Substitutions in an antibody Fv against an HMA domain-containing protein

The target is an HMA domain-containing protein: MKNIILILMVSFLGLSMNAQEVKKNKNAQYTIEVNGNCKQCQKRIQKAALSVSGVKQASWSIETHRLKFILNEEKNTVVNVEKAIAKVGHDTEAVKANINDYDNLHTCCKYER

The starting Fv is: VH: QVQLQQSGPRLVRPSQTLSLTCAISGDSISKEYYWWSWIRQSPSRGLEWLGRTYVYYSVVNDYAVSVKSRITVNPDTSRNQFTLQLNSVTPEDTALYYCARTRGPGGEGPGYFGYWGQGTLVTVSS VL: QSALTQPASVSGSPGQSITISCTGTSSDVGRGNNVSWYQQHPDKAPKVLLYEVNERASGVSSRFSGSKSGNTASLTISGLQAEDQADYHCSSKANISRWVFGGGTKLTVL

Structure prediction before any mutation:
Amino acid sequence: MKNIILILMVSFLGLSMNAQEVKKNKNAQYTIEVNGNCKQCQKRIQKAALSVSGVKQASWSIETHRLKFILNEEKNTVVNVEKAIAKVGHDTEAVKANINDYDNLHTCCKYER
Amino acid sequence: QVQLQQSGPRLVRPSQTLSLTCAISGDSISKEYYWWSWIRQSPSRGLEWLGRTYVYYSVVNDYAVSVKSRITVNPDTSRNQFTLQLNSVTPEDTALYYCARTRGPGGEGPGYFGYWGQGTLVTVSS
Amino acid sequence: QSALTQPASVSGSPGQSITISCTGTSSDVGRGNNVSWYQQHPDKAPKVLLYEVNERASGVSSRFSGSKSGNTASLTISGLQAEDQADYHCSSKANISRWVFGGGTKLTVL
Repeated sequence: MKNIILILMVSFLGLSMNAQEVKKNKNAQYTIEVNGNCKQCQKRIQKAALSVSGVKQASWSIETHRLKFILNEEKNTVVNVEKAIAKVGHDTEAVKANINDYDNLHTCCKYER
Repeated sequence: QVQLQQSGPRLVRPSQTLSLTCAISGDSISKEYYWWSWIRQSPSRGLEWLGRTYVYYSVVNDYAVSVKSRITVNPDTSRNQFTLQLNSVTPEDTALYYCARTRGPGGEGPGYFGYWGQGTLVTVSS
Repeated sequence: QSALTQPASVSGSPGQSITISCTGTSSDVGRGNNVSWYQQHPDKAPKVLLYEVNERASGVSSRFSGSKSGNTASLTISGLQAEDQADYHCSSKANISRWVFGGGTKLTVL
């Protein structure tokens, strides 16, 4: 029992130091949901995400509504990427677009919200 | 190990407010990309998702359309817990209430309800 | 009424395969791949079987498989066993930050 606990504690300290530390990653990979329905939405969402300092790649899927992106966490945060996308009319997981920005979308880009 | 421990009254009178608490151990309510939900189960409606809270950078809540006029989910980061308040209850709100955690798609892995509280049967009657 | 439609009950004999359907709309089941399935034995909390339509949760037998076509998802249990007798629930994300459940299906193993 003591040897099992000590081994787990040592392994935990050696492997889990990263899990307990809040450490900024220059190439953090994220997947978030973003509402949209078409290729025009895809272009708009990706452009908005890429406009945020520290975002290196952004790909939004029409089928899954998931935005995959790489973020330098030393320069920015996920919520600021979500704010940029919401500003161009598209709801995200943590940030909903205000009504004026959403209403500026073309009719074909509007979705149930 | 993550555990969700529920507490609260099991009998509530009609027109009053149903209040339940879910205390979290082995994890933090503020952890990125974890959503904390209330779900209820009744014989007539089965499982019914009621609402969730997301506490990262800011508090973001969303609720099921069927209850959104009566429900509030409040996180309490200092006590590492979150509450359900359901106003103006009727006997139709009698159900087994669960809290649950899901991992959202913004982090590793897809969203499903992987951790559940023990359940609290709440009866609404006079 | 539940947001997603499941048959109220299904039955099968040991060794057979059964399929449980879950029908929603284009804003939930038909929207992406956020469908999951839960098994629930009496007096227990639900336990996840499948997520992302067809991905098995850790420790779940390969006898459980899933698929989706349009607004309908399906859970298939092959090689049916007595311990599979339980309630089965489907769930889908809806409108980005909401979830809906099916009404549940009682599986009886005869």

Nothing here is measured; structures and outcomes alike are computed predictions.

Round 1 makes L:R31K in CDR-L1 (H: and L: mark the binder's heavy and light chains, target residues have no prefix, and each chain is numbered sequentially). L:Arg31 forms a salt bridge with Glu33, hydrogen-bonds to Asn35 and rests against His65. Once L:R31K is made, the predicted interaction is undermined, and the starting design remains the running best. The variant cannot be placed reliably on the target. Lysine keeps the charge, so the site probably also uses arginine's flat tip and extra hydrogen-bond donors.

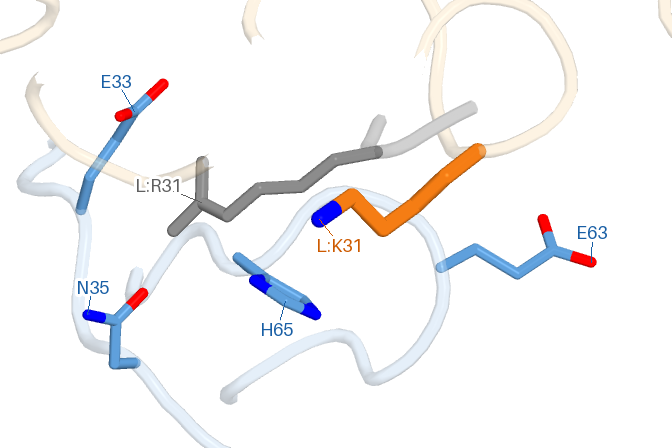
L:R31K, with the old side chain gray, the new one orange, and target Glu33, Asn35, Glu63 and His65 blue. Throughout, dashed lines are the polar contacts of just the one model drawn; the description keeps to bonds found in a majority of the models.

Round 2 makes L:K93Y in CDR-L3, where the lysine lies against Glu33 and pairs with its charge. The model says L:K93Y weakens the interface, and it is dropped. No dependable binding geometry emerges. Either the lost charge or the rigid ring could be responsible.

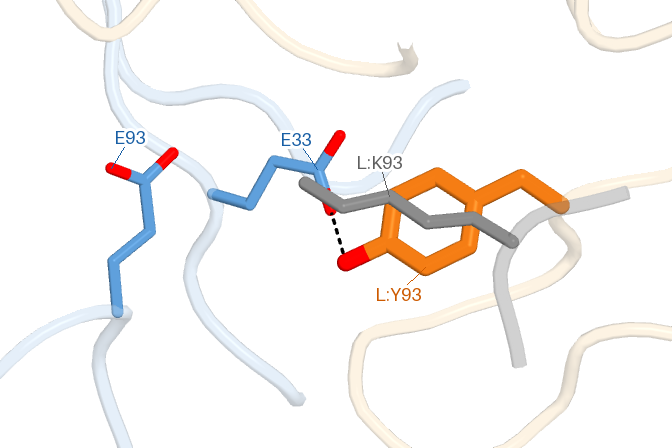
L:K93Y beside target Glu33 and Glu93.

Round 3 combines H:R52V in CDR-H2 with L:E52F in CDR-L2. H:Arg52 only grazes Glu93, while L:Glu52 forms a salt bridge with Arg66. For predicted binding, the pair is detrimental and is not kept. The new contacts are uncertain. Removing the charge partner of Arg66 is a plausible cause, but neither substitution is tested alone.

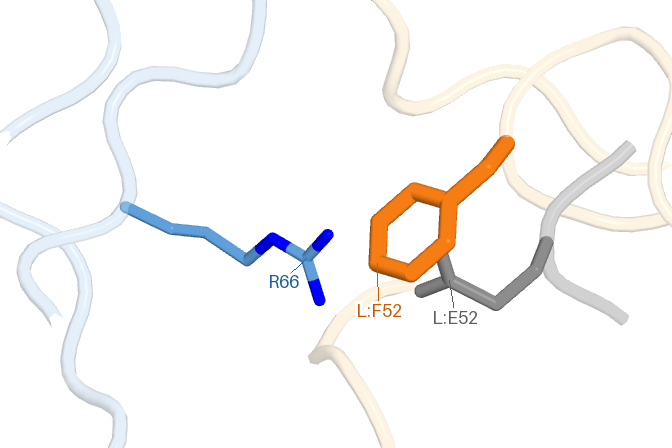
L:E52F beside target Arg66.

Round 4 makes L:I96G in CDR-L3. The isoleucine nestles between two target segments, touching Glu33, Val34 and Asn35 in one and Thr92 and Glu93 in the other. For the binder carrying L:I96G, modelled association is disfavored relative to the running best. Its placement is unresolved, but glycine, lacking a side chain, presumably leaves that space empty.

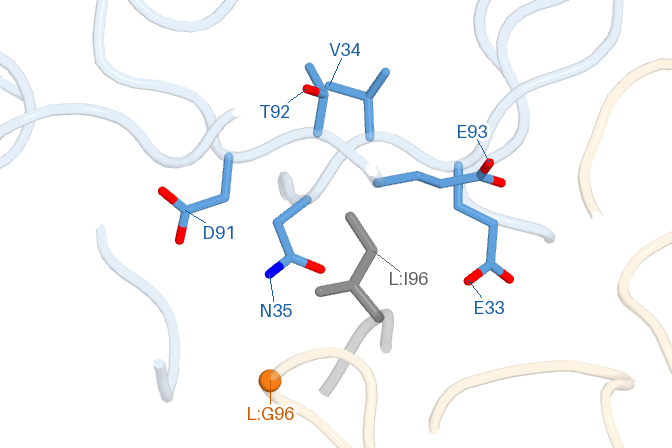
L:I96G, laid onto the earlier design's pose, among target Glu33, Val34, Asn35, Thr92 and Glu93.

Round 5 pairs H:K31F in CDR-H1 with H:V60T in CDR-H2. H:Lys31 has no lasting target contact, and H:Val60 leans on Ala94. The variant's predicted affinity comes out even with the running best, which stays unchanged. H:Phe31 also finds no steady partner, while H:Thr60 hydrogen-bonds to the Ala94 backbone. The binder shifts: H:Tyr56 meets Val79, H:Pro105 leaves Glu93, and H:Arg52 approaches the like-charged Lys96. These gains and costs may cancel.

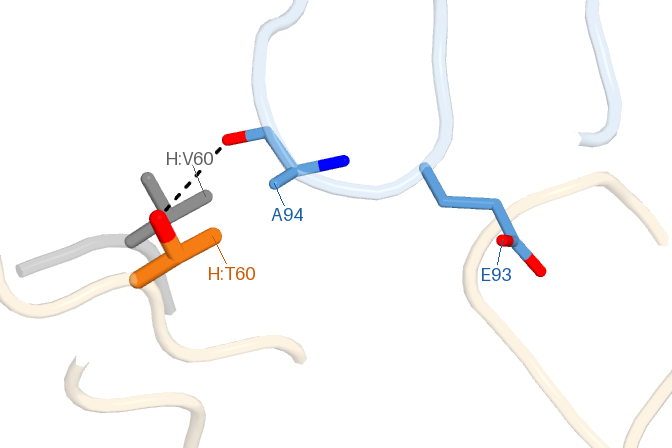
H:V60T beside target Glu93 and Ala94.

Round 6 makes L:I96N, replacing the isoleucine that spans the Val34 and Thr92 segments. Within the binder, this change decreases predicted affinity and is discarded. The model settles on no clear arrangement. Asparagine is close to isoleucine in size, which suggests that nonpolar character matters here.

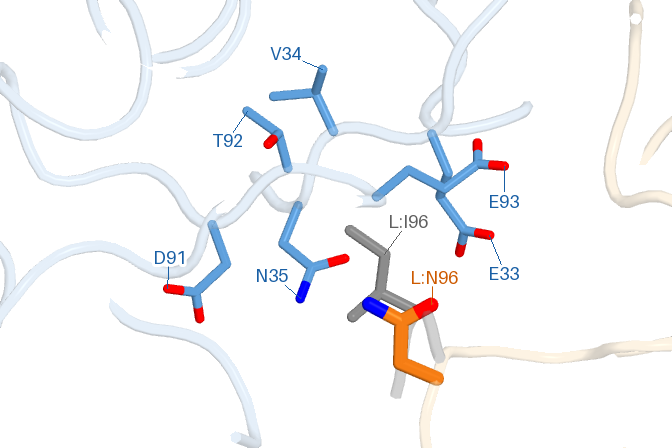
L:I96N among target Glu33, Val34, Asn35, Asp91, Thr92 and Glu93.

Round 7 combines H:G107H in CDR-H3 with L:K93T. H:Gly107 brushes Thr31, and L:Lys93 has its salt bridge to Glu33. Once both are made, the predicted interaction is preserved at about the level of the running best, and neither is carried forward. H:His107 still just brushes Thr31, L:Thr93 scarcely reaches Glu33, and L:Asn95 gains a hydrogen bond to Asn35. The salt bridge seems dispensable in this setting, so tyrosine's bulk is the likelier problem in round 2.

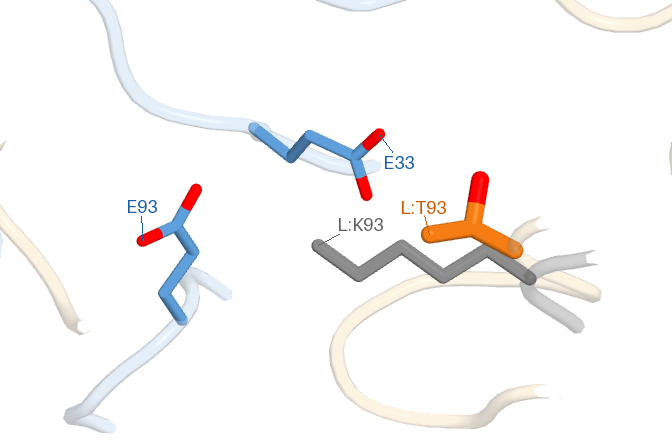
L:K93T beside target Glu33 and Glu93.

Round 8 makes L:I96S, again at the side chain lodged between Val34, Thr92 and their neighbors. The model says L:I96S weakens the interface, so the isoleucine stays. No trustworthy contacts can be read. Serine is small and polar, and probably supplies too little packing surface.

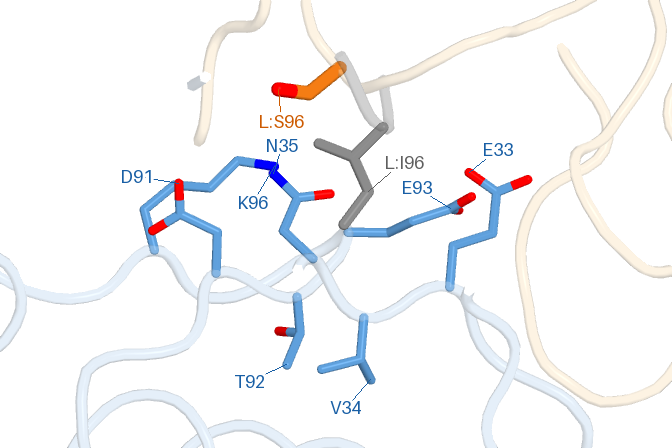
L:I96S with target Glu33 to Asn35, Asp91 to Glu93, and Lys96.

Round 9 makes L:I96Q, putting a longer amide where isoleucine touches Glu33 to Asn35, Thr92 and Glu93. For binding to the target, L:I96Q is predicted to be detrimental, and it is set aside. The bound geometry is again uncertain. Extra reach apparently does not let a flexible polar chain stand in for a branched hydrocarbon.

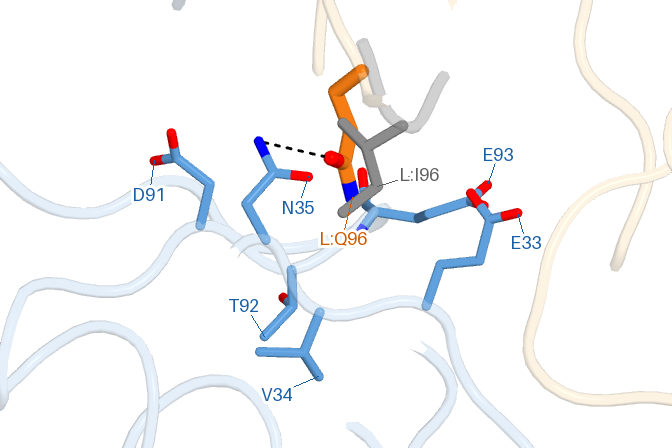
L:I96Q among target Glu33, Val34, Asn35, Asp91, Thr92 and Glu93.

Round 10 makes H:Y57I in CDR-H2, where the tyrosine lies against Thr77 and the helical residue Val79. For the binder carrying H:Y57I, computed association is disfavored relative to the running best. The model cannot dock this variant with confidence. Isoleucine is hydrophobic too, so the loss may reflect the ring's reach and broad face.

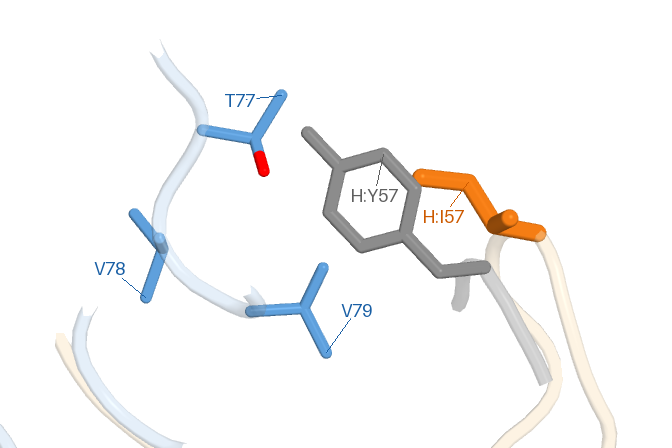
H:Y57I, laid onto the earlier design's pose, beside target Thr77, Val78 and Val79.

Round 11 makes L:I96R, at a position whose contacts include the acidic Glu33 and Glu93. The variant's expected affinity, set against the running best, comes out behind. No reliable complex results. Despite the nearby acids, the site seems to call for compact nonpolar packing, which a long charged side chain would disturb.

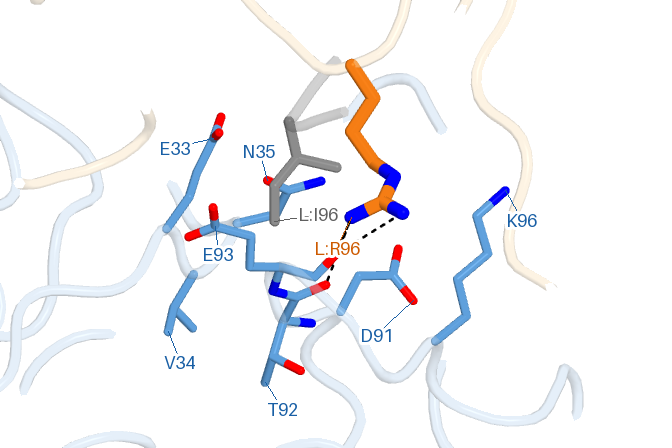
L:I96R with target Glu33 to Asn35, Asp91 to Glu93, and Lys96.

Round 12 makes L:N33I in CDR-L1, where the asparagine has only glancing contact with Thr64. This change does not appreciably alter the binder's predicted affinity and is not retained. L:Ile33 settles against Arg66, the binder shifts, and L:Lys93 loses its packing against Glu33. One contact appears to be traded for another.

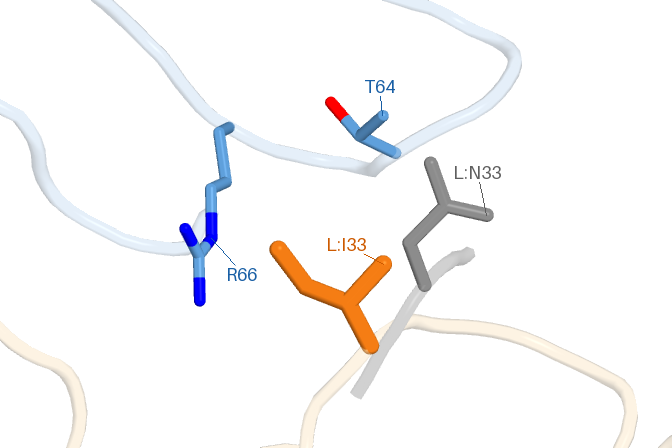
L:N33I beside target Thr64 and Arg66.

Round 13 combines H:P105W and H:G106R in CDR-H3. H:Pro105 sits against Glu33 and Glu93, while H:Gly106 skims Tyr30, Thr31 and Ile32. Once both are made, the predicted interaction is greatly strengthened, and this variant becomes the running best. H:Trp105 covers the strand residues Thr31, Ile32, Glu33 and Arg66, and its backbone hydrogen-bonds to Glu93. H:Arg106 only grazes Thr31, and L:Arg31 loses its hydrogen bond to Asn35. A broad indole plausibly suits this strand surface, though the round does not separate the two substitutions.

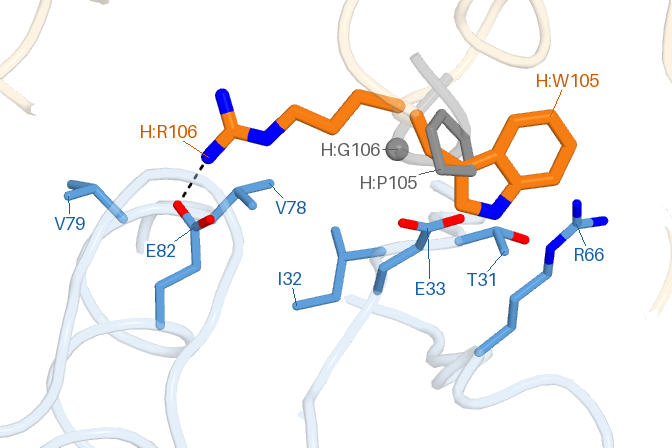
H:P105W and H:G106R with target residues including Thr31, Ile32, Glu33 and Arg66.

Round 14 adds H:G107R, at a glycine that lightly touches Thr31. The model says H:G107R leaves the interface about as strong as before, and it is not adopted. H:Arg107 lies against Tyr30, hydrogen-bonds to it and forms a salt bridge with Glu73. H:Arg106 gains a main-chain hydrogen bond with Thr31, while H:Trp35 loses contact with Ala94. The contacts alone do not explain why so much new chemistry brings no gain.

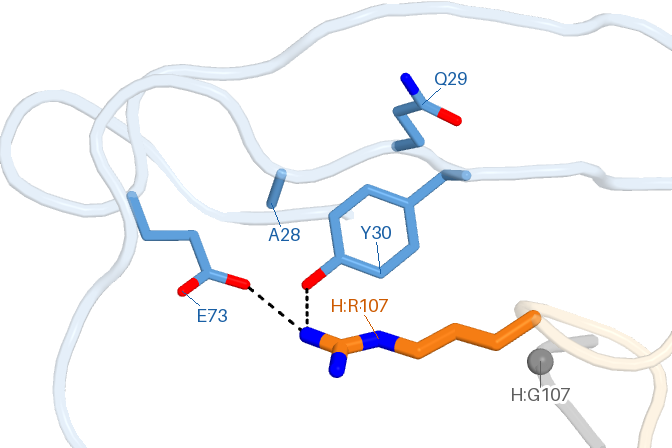
H:G107R beside target Ala28, Gln29, Tyr30 and Glu73.

Round 15 makes L:I96V. In the running best, the isoleucine contacts Glu33 to Asn35 and Asp91 to Glu93, and its backbone hydrogen-bonds to Asn35. For predicted binding, L:I96V is beneficial, and it joins the running best. Valine keeps all those contacts, while L:Arg31 picks up a salt bridge with Glu33 and packing against Thr64. Unlike the other replacements here, valine is both branched and nonpolar, and being one carbon smaller may let the neighboring loop seat better.

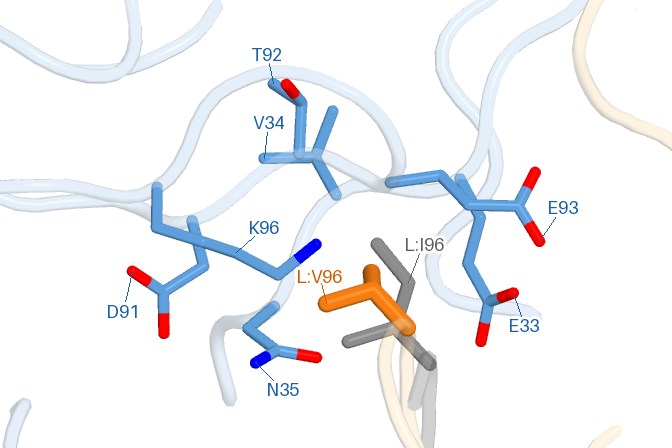
L:I96V with target Glu33 to Asn35, Asp91 to Glu93, and Lys96.

Round 16 pairs H:V60W with L:N95Y in CDR-L3. H:Val60 is now in marginal contact with Glu93, Ala94 and Lys96, and L:Asn95 hydrogen-bonds to the Glu112 backbone. For the binder carrying both, modelled association is strongly disfavored relative to the running best, and both are dropped. No convincing bound arrangement remains. Either large ring could crowd the interface, and the asparagine's hydrogen bond may also be missed.

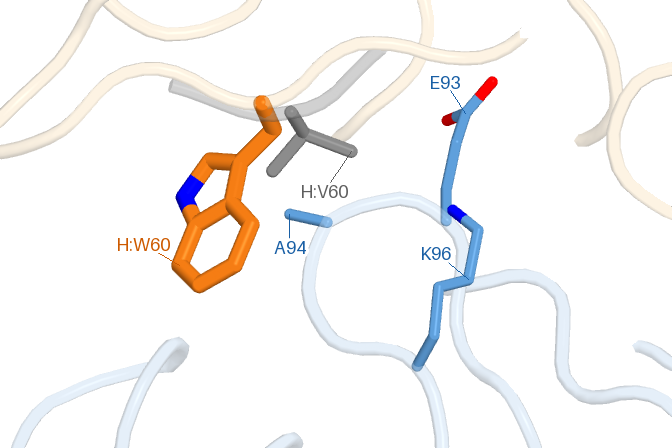
H:V60W, laid onto the earlier design's pose, beside target Glu93, Ala94 and Lys96.

Round 17 combines H:R106G and H:G107R, moving the arginine one place along CDR-H3. In the current running best, H:Arg106 rests on Tyr30 and forms a salt bridge with Glu73, while H:Gly107 has no stable contact. The variant's predicted affinity comes out ahead, making it the running best. H:Arg107 takes over both contacts, and H:Gly106 forms a backbone-to-backbone hydrogen bond with Thr31. L:Lys93 gains packing against Glu33, and H:Arg52 is no longer close to Lys96. Since H:G107R was neutral beside H:Arg106, one arginine probably suffices for this patch, and glycine may help the loop lie along the target strand.

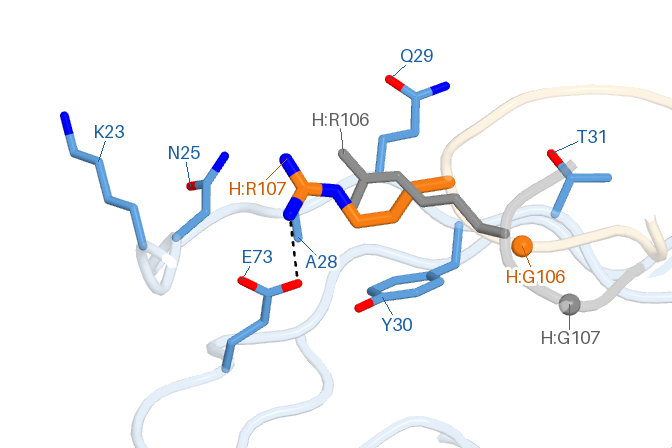
H:R106G and H:G107R with target residues including Tyr30, Thr31 and Glu73.

The best design overall carries H:P105W, H:G107R and L:I96V, and is predicted to bind far better than the start: VH: QVQLQQSGPRLVRPSQTLSLTCAISGDSISKEYYWWSWIRQSPSRGLEWLGRTYVYYSVVNDYAVSVKSRITVNPDTSRNQFTLQLNSVTPEDTALYYCARTRGWGREGPGYFGYWGQGTLVTVSS VL: QSALTQPASVSGSPGQSITISCTGTSSDVGRGNNVSWYQQHPDKAPKVLLYEVNERASGVSSRFSGSKSGNTASLTISGLQAEDQADYHCSSKANVSRWVFGGGTKLTVL

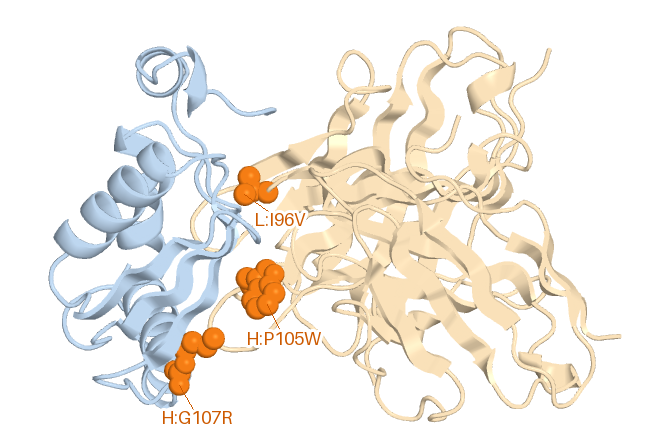
The whole final complex, with the target pale blue, the binder pale orange, and the side chains changed by H:P105W, H:G107R and L:I96V as orange spheres.

Against this target, the predictions favor a CDR-H3 that lies along the strand from Tyr30 to Glu33. The preferred combination has a broad aromatic, H:Trp105, over Thr31, Glu33 and Arg66, followed by H:Gly106 pairing with the Thr31 backbone and H:Arg107 reaching Tyr30 and Glu73. In the light chain, they favor a compact, branched, nonpolar residue at L:96, with valine ahead of isoleucine, and arginine over lysine at L:31 beside Thr64 and His65.

Around these, the favored design keeps the ring of H:Tyr57 on Val79, and H:Trp35 and H:Tyr54 on Ala94. It also matches charges: L:Glu52 with Arg66, H:Asp62 with Lys96, H:Arg52 with Glu93, and L:Lys93 with Glu33 and Glu93, although none of these pairs is shown to be essential by itself. The predictions disfavor glycine, polar residues or arginine at L:96, isoleucine at H:57 and tyrosine at L:93. They also argue against making H:52 and L:52 hydrophobic together and, especially, against placing large aromatics at both H:60 and L:95.